The target is a DUF3783 domain-containing protein from Eubacteriales.

Target sequence: MREMVLYYNTVQNPNVAKLKGVLVRMGVRIKNITPEQVTQTVGYLAGIEGYPESEIPEVLPVIEEEMLVMRGFTSRRMDELLMNLRKAGVPKIALKAVVTESNCGWSFYHLYEEIREEHKKMSL

Starting minibinder sequence: QIYEFLSKKYSEKQREKILKLLKDLPEPLLKAFISGRDADFKKARIYMADYLLDNGLSPEEFFKEIDEIEKANQ

Modelled complex:
Amino acid sequence: MREMVLYYNTVQNPNVAKLKGVLVRMGVRIKNITPEQVTQTVGYLAGIEGYPESEIPEVLPVIEEEMLVMRGFTSRRMDELLMNLRKAGVPKIALKAVVTESNCGWSFYHLYEEIREEHKKMSL
Amino acid sequence: QIYEFLSKKYSEKQREKILKLLKDLPEPLLKAFISGRDADFKKARIYMADYLLDNGLSPEEFFKEIDEIEKANQ
């Protein structure tokens, strides 16, 4: 399974080029997630077979935070990615996750809600 | 056994810092991290790696030591 990052960015920031540079150097595929895609399943966005495109609702919920979601990483490669981002001068991205069997069927927005709550609890 | 591995790689101050960091982890994530066995382990690993990096410590070296301890303990 090839390494992939689902990257959601809501603002122009100077770190996007650095972040994508790290991903390219590591041979990691990049899937840019758009605001209109946030109701699609994680599995669909990650290109996983068996996760069809969902109907887009008339009113889309809004994600206002940067998100970085990893698919197909070993633990060592995940550690390497996080370290390389820091070395490249990319500030910590608060909302990060891995694609799992249990969250593949979740909408991207539901994943956002879950990891936002997790991060809030962990930000001691 | 974890103290022995930590003492080989880290100074006394760094060892105290690492043990303190483990103490401050939320209990569900600490348990998932220690078990090393399910999807919660990867979530705990992300938060731990960020925490280690924020504190000037190498996640690669830290997790290598933990993996070696887990391997020895079955």
């Amino acid at each position: 399974m090839r390494e992939m990052v689902l990257y959601y960015n809501t603002v122009q920031n100077p770190n996007v080029a650095k972040l994508k540079g790290v991903l390219v150097r590591m041979g990691v595929r990049i899937k840019n997630i758009t605001p209109e895609q946030v109701t699609q399943t994680v599995g669909y966005l990650a290109g996983i077979e068996g996760y069809p495109e969902s109907e887009i609702p008339e009113v889309l919920p809004v994600i206002e935070e940067e998100m970085l979601v990893m698919r197909g990483f070993t633990s060592r490669r995940m550690d390497e990615l996080l370290m390389n981002l820091r070395k490249a001068g990319v500030p910590k991205i608060a909302l990060k996750a891995v694609v799992t069997e249990s969250n593949c069927g979740w909408s991207f927005y539901h994943l956002y809600e879950e990891i936002r709550e997790e991060h809030k609890k962990m930000s001691l | 056994q974890i103290y022995e591995f930590l003492s080989k790689k880290y100074s006394e101050k760094q060892r105290e810092k690492i043990l303190k960091l483990l103490k401050d982890l939320p209990e569900p994530l600490l348990k998932a991290f220690i078990s090393g066995r399910d999807a919660d382990f990867k979530k705990a690993r992300i938060y731990m790696a960020d925490y280690l990096l924020d504190n000037g410590l190498s996640p690669e070296e830290f997790f290598k030591e933990i993996d070696e301890i887990e391997k020895a303990n079955q």

Every structure here is computed rather than measured, as is every gain, loss or lack of change.

Round 1 makes the edit K43Q, which ranks better. In the binder's fourth helix, Lys43 forms a salt bridge with the target's Glu118. Gln43 instead hydrogen-bonds to the backbone of the target's Lys96 and Val98 and rests against Ala97. An amide can both donate and accept hydrogen bonds, which probably suits this strand. The variant becomes the working design.

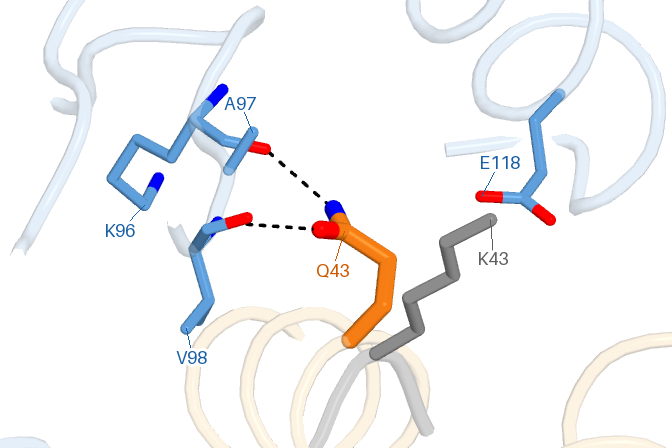
K43Q is shown with the old side chain in gray, the new one in orange and the target's Lys96, Ala97, Val98 and Glu118 in blue. Each close-up shows one of several predicted models, with close polar atoms joined by dashes; the discussion ignores those that don't recur across predictions.

Round 2 combines L29M, I46L, Y47L and D54M and is predicted to impair binding. Binder residues 29 and 46 keep similar nonpolar contacts. Leu47, however, cannot make the tyrosine's hydrogen bond to the target's Glu118, and Met54 gives up salt bridges to the target's Arg86 and Lys92. These polar losses may explain the drop, though no edit is isolated. The working design stands.

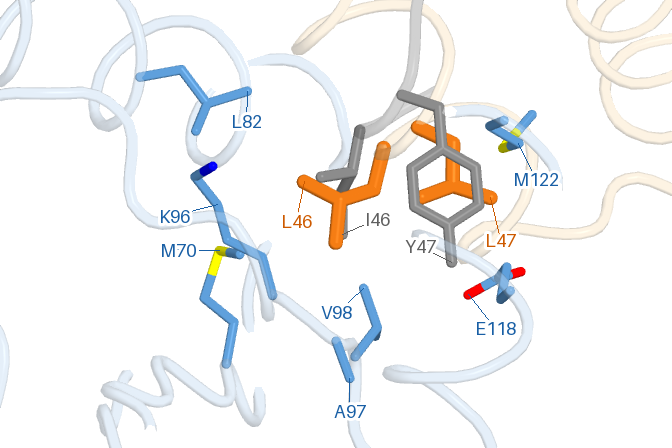
I46L and Y47L are shown with target residues including Met70, Leu82, Lys96, Glu118 and Met122.

With Q43I, I46A, A49V and F63Y, round 3 ranks far worse and is discarded. Binder Ile43 cannot hydrogen-bond to the target's strand through its side chain, and the small Ala46 no longer reaches the target's Met70 or Ala97. Binder Val49 gains contact with the target's Asp79 and Leu82, while Tyr63 draws away from Asp79. A weakened hold on the strand is a plausible cause.

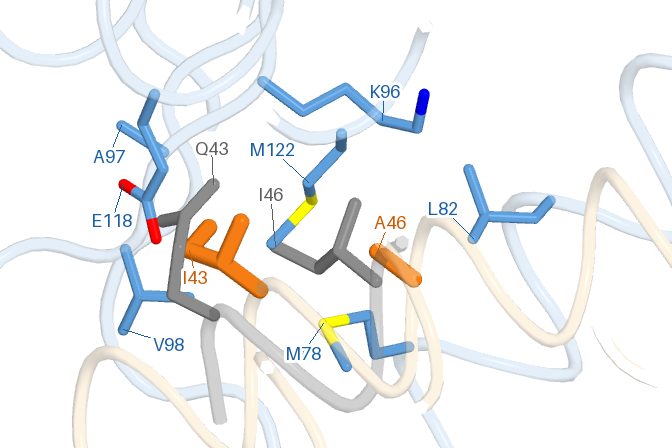
I46A and Q43I are shown with target residues including Met78, Lys96, Ala97 and Val98.

Round 4 pairs Q43M with I46Y, and predicted binding suffers greatly. The complex cannot be modelled reliably, so the new contacts are unknown. Methionine lacks the amide of binder Gln43, and tyrosine may be too bulky for the space Ile46 fills among the target's Met70, Met78, Lys96 and Ala97. Neither edit is kept.

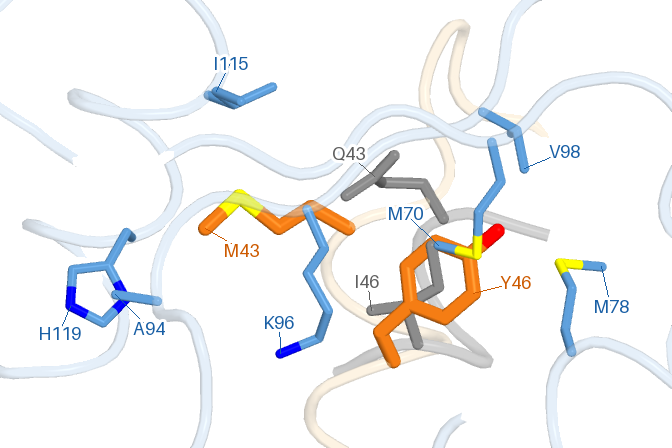
I46Y and Q43M are shown with target residues including Met70, Met78, Lys96 and Val98.

The edits L29F, I46V, D50L and F63W in round 5 rank far worse and are dropped. Again the binder's placement is uncertain. Leucine cannot reproduce the salt bridges from binder Asp50 to the target's Arg86 and Lys96, and valine shortens the side chain at 46. Either could matter, as could the larger rings at 29 and 63.

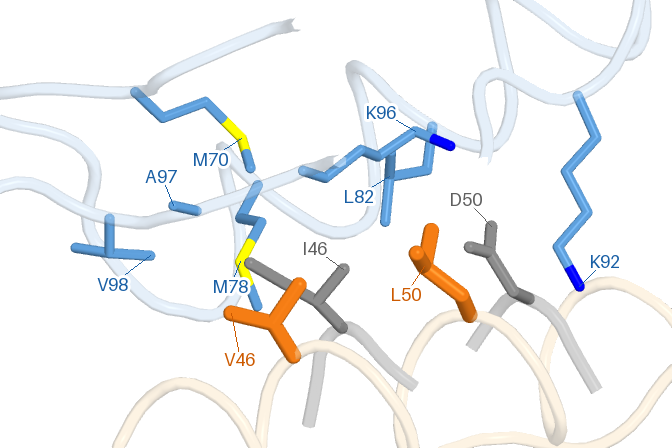
I46V and D50L are shown with target residues including Met70, Met78, Lys92 and Lys96.

Round 6 tries K42L, which ranks about the same. Binder Lys42 hydrogen-bonds to the backbone of the target's Phe73 and lies against Met78 and Val98. Leucine keeps only Val98 and adds Ser75, so the hydrogen bond appears dispensable. The working design retains lysine.

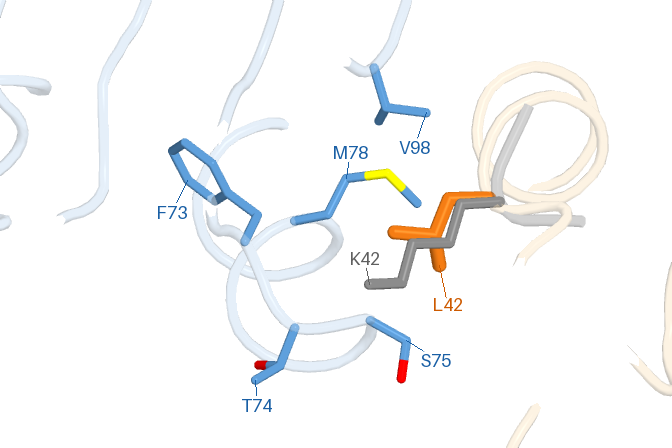
K42L is shown with the target's Phe73, Thr74, Ser75, Met78 and Val98.

In round 7, E60N leaves predicted binding essentially unchanged and is not adopted. Glu60, in the binder's fifth helix, only grazes the target's Arg76 and Met83. Asparagine settles against Met83, as does binder Pro59, but the added contact brings no evident benefit.

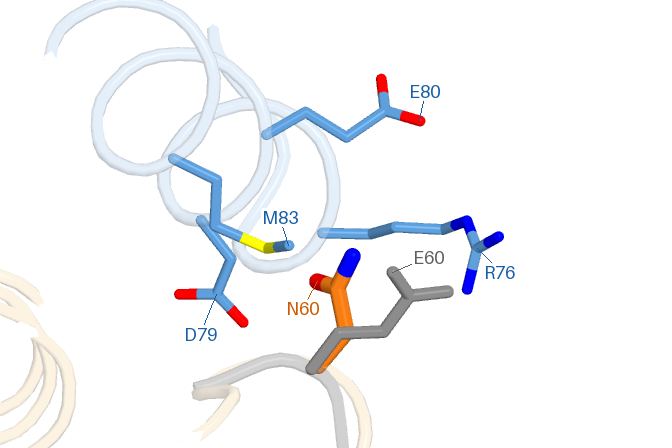
E60N is shown with the target's Arg76, Asp79, Glu80 and Met83.

Round 8, D54Q, ranks worse. Binder Asp54 forms salt bridges with the target's Arg86 and Lys92, whereas neutral glutamine merely brushes them and Leu124. This positive patch seems to need a negative partner, consistent with the methionine variant in round 2. Aspartate stays.

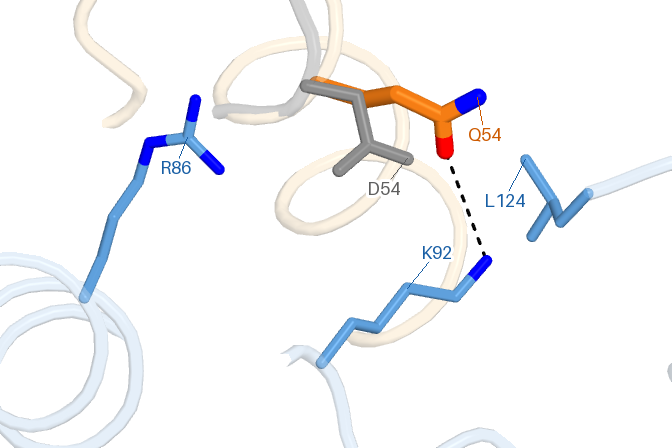
D54Q is shown with the target's Arg86, Lys92 and Leu124.

F63H makes no appreciable difference to the ranking in round 9. Phe63, in the binder's fifth helix, leans on the target's Asp79, and the smaller histidine hardly reaches it. That contact probably contributes little. The working design is unchanged.

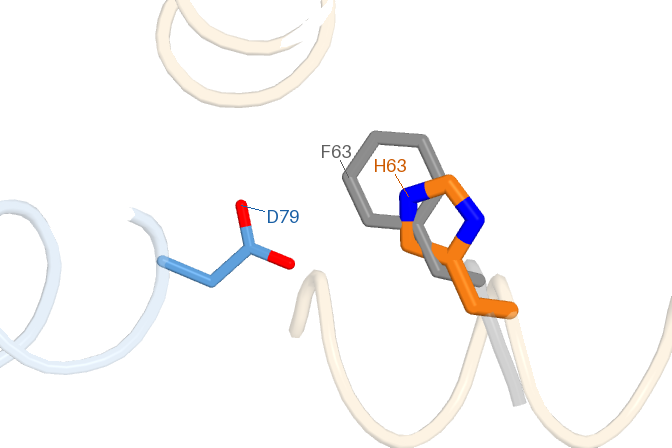
F63H is shown with the target's Asp79.

Round 10 tests R45L, which is predicted to impair binding. Binder Arg45 lies along the target's Ser75 and forms a salt bridge with Asp79. Leucine exchanges these for contact with the target's Met78, which binder Lys42 now loses. Nonpolar contact apparently cannot replace the charge pair, and arginine is retained.

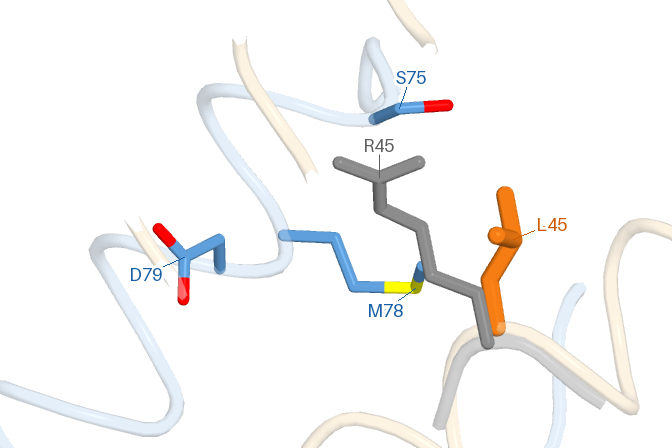
R45L is shown with the target's Ser75, Met78 and Asp79.

Y47N, in round 11, ranks worse and is set aside. Binder Tyr47 hydrogen-bonds to the target's Glu118 and lays its ring against that residue and Met122. Asparagine is polar but seems too short for either job. Binder Lys42 and Gln43 also lose hydrogen bonds to the target's backbone, so the effect may spread along the helix.

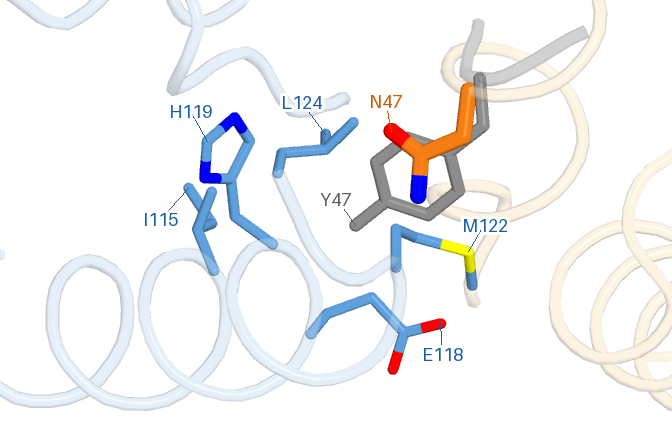
Y47N is shown with the target's Ile115, Glu118, His119, Met122 and Leu124.

Round 12 brings together L29S, K42N, R45A and Y47R and ranks worse. Binder Arg47 forms a salt bridge with the target's Glu118 and still meets Met122. However, the binder's Ser29 loses the target's Met122, Asn42 scarcely reaches Val98, and Ala45 cannot pair with Asp79. These losses could mask any benefit from arginine. None of the edits carries forward.

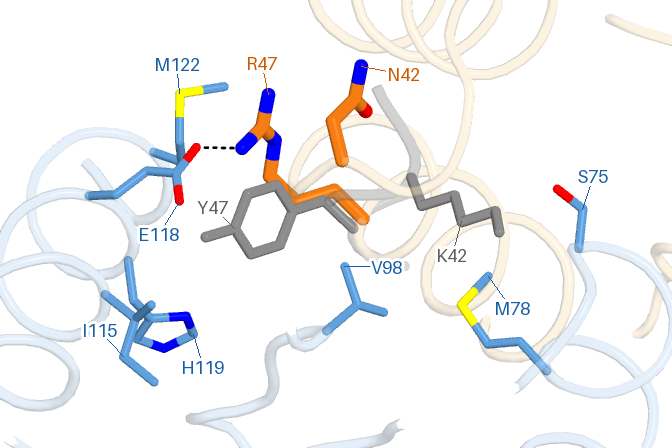
Y47R and K42N are shown with target residues including Met78, Val98, Glu118 and Met122.

For P28S, A49S, D50F and F63N in round 13, the prediction is greatly impaired binding, and the set is rejected. No dependable arrangement of the complex emerges. As in round 5, a hydrophobic residue replaces binder Asp50, which pairs with the target's Arg86 and Lys96. The recurrence suggests that this charge matters, although other edits accompany it both times.

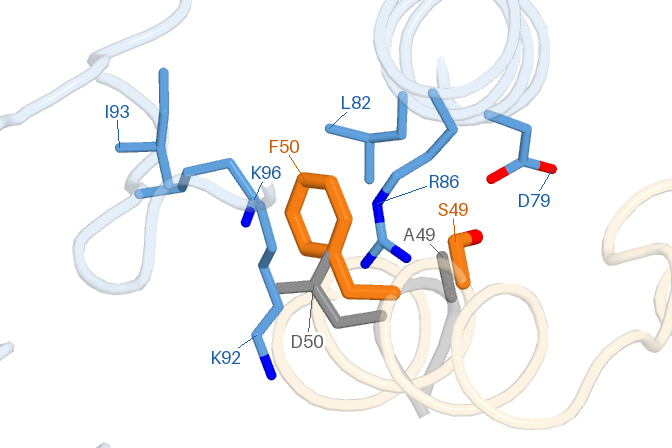
D50F and A49S are shown on the variant laid onto the earlier design's pose, with target residues including Asp79, Arg86, Lys92 and Lys96.

Round 14 introduces F41Y, R45K, L53I and D54L, which together rank worse. Binder Lys45 preserves the salt bridge to the target's Asp79, and Tyr41 only skims Ser75. Binder Ile53 loses the target's Leu82 and Met83, while Leu54 forfeits the salt bridges to Arg86 and Lys92. Binder Asp50 also loses its pairing with Arg86. The changes around that arginine are the likelier cause, and the working design stands.

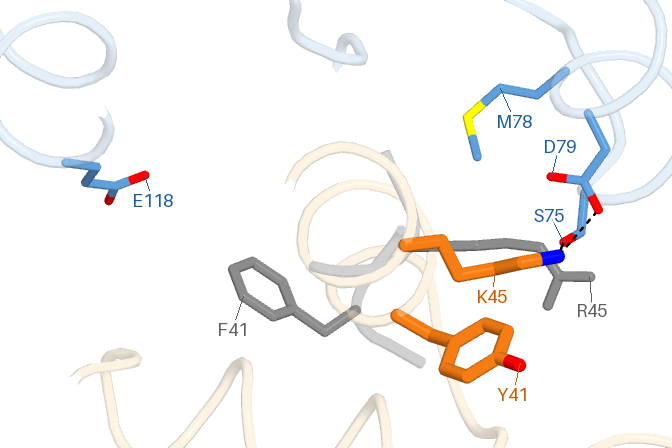
R45K and F41Y are shown with the target's Ser75, Met78, Asp79 and Glu118.

K42V and R45L are predicted to impair binding in round 15 and are not kept. Binder Val42 holds on to the target's Val98 alone, and Leu45 again lacks the salt bridge to Asp79. Since R45L ranks worse by itself, it may account for the result, leaving valine's effect unclear.

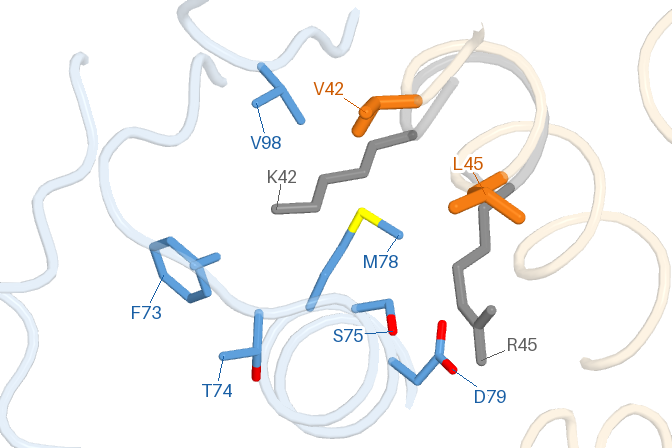
K42V and R45L are shown with target residues including Phe73, Ser75, Asp79 and Val98.

Round 16, with A32G and L53V, ranks worse and is discarded. Gly32, in the binder's third helix, loses alanine's contact with the target's Met122. Binder Val53 still meets the target's Leu82, Met83 and Arg86, though perhaps less snugly than leucine. Both new residues also favor helices less, which may contribute.

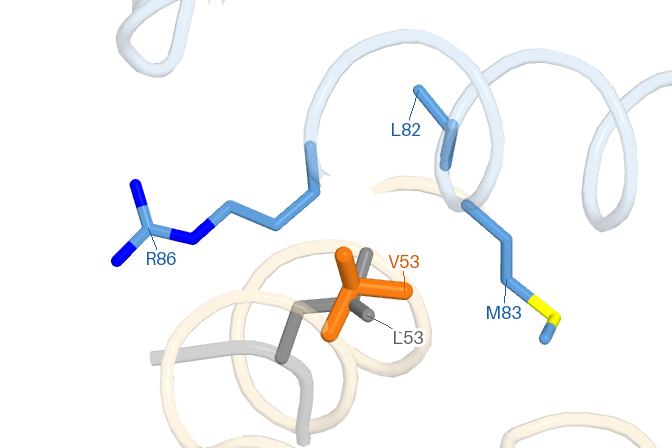
L53V is shown with the target's Leu82, Met83 and Arg86.

Round 17 applies L25F, K42L, L57Q and E60Q and is predicted to improve binding. Binder Leu42 lies against the target's Ser75 and Val98, as in round 6, where it is neutral alone. Binder Gln60 rests on the target's Asp79 and Met83, and shedding a negative charge near Asp79 may help, although E60N does so without benefit. Binder loop residues 25 and 57 make no lasting contact with the target before or after. No single edit can be credited, and all four enter the working design.

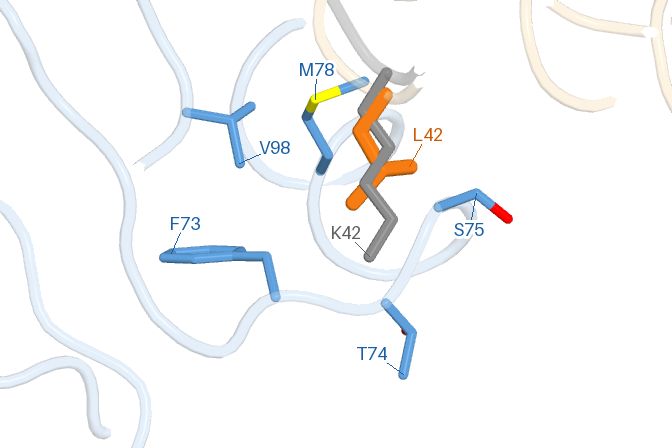
K42L is shown with the target's Phe73, Thr74, Ser75, Met78 and Val98.

With L21N and D67E, round 18 ranks better, and both edits are kept. Binder positions 21, in a loop, and 67, in the fifth helix, stay clear of the target, so direct contacts do not explain the gain. Elsewhere, binder Pro26 and Leu29 come against the target's Met122, and Pro26 also reaches Leu124, while some contacts from binder residues 42, 43 and 45 disappear. A small shift in the binder's shape or seating is possible.

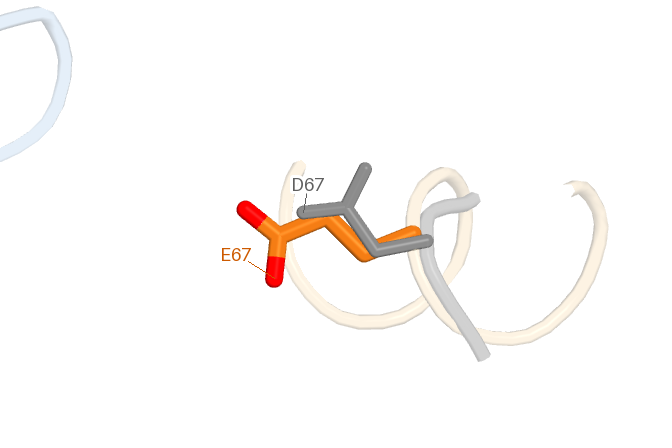
D67E is shown, with no target residue close enough to be drawn.

The best design overall carries L21N, L25F, K42L, K43Q, L57Q, E60Q and D67E. It ranks far better than the start, and its interface is predicted with confidence.

Final sequence: QIYEFLSKKYSEKQREKILKNLKDFPEPLLKAFISGRDADFLQARIYMADYLLDNGQSPQEFFKEIEEIEKANQ

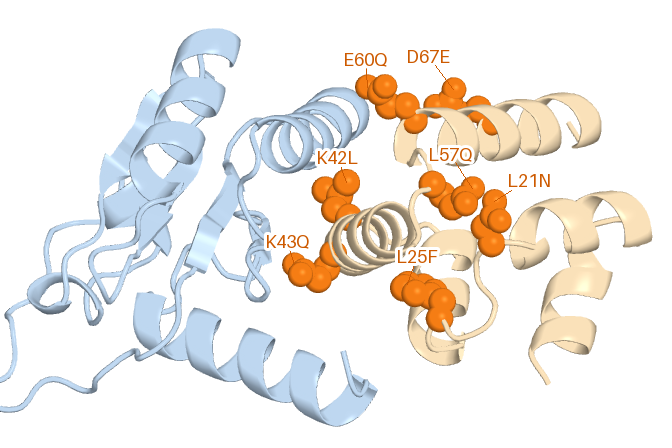
The whole final complex is shown with the target in pale blue, the binder in pale orange and the side chains that differ from the start as orange spheres.

Against this target, the predictions favor a binder whose fourth helix combines a nonpolar center with matched charges. Binder position 43 prefers glutamine to lysine, apparently for bonding to the target's strand backbone at Lys96. Isoleucine at 46 fits among the target's Met70, Met78 and residues 96 to 98, and leucine at 53 covers Leu82, Met83 and Arg86, though both are only ever replaced alongside other edits. The predictions also favor a positive residue at 45 for the target's Asp79, aspartates at 50 and 54 for Arg86, Lys92 and Lys96, and tyrosine at 47 for Glu118.

Around this center, binder Pro26, Pro28 and Leu29 supply nonpolar contact with the target's Met122, while positions 42, 60 and 63 tolerate some variation. The changes to avoid are those that neutralize the salt bridges from 45, 50 or 54, shorten the side chain at 47, or depart far from isoleucine's size at 46.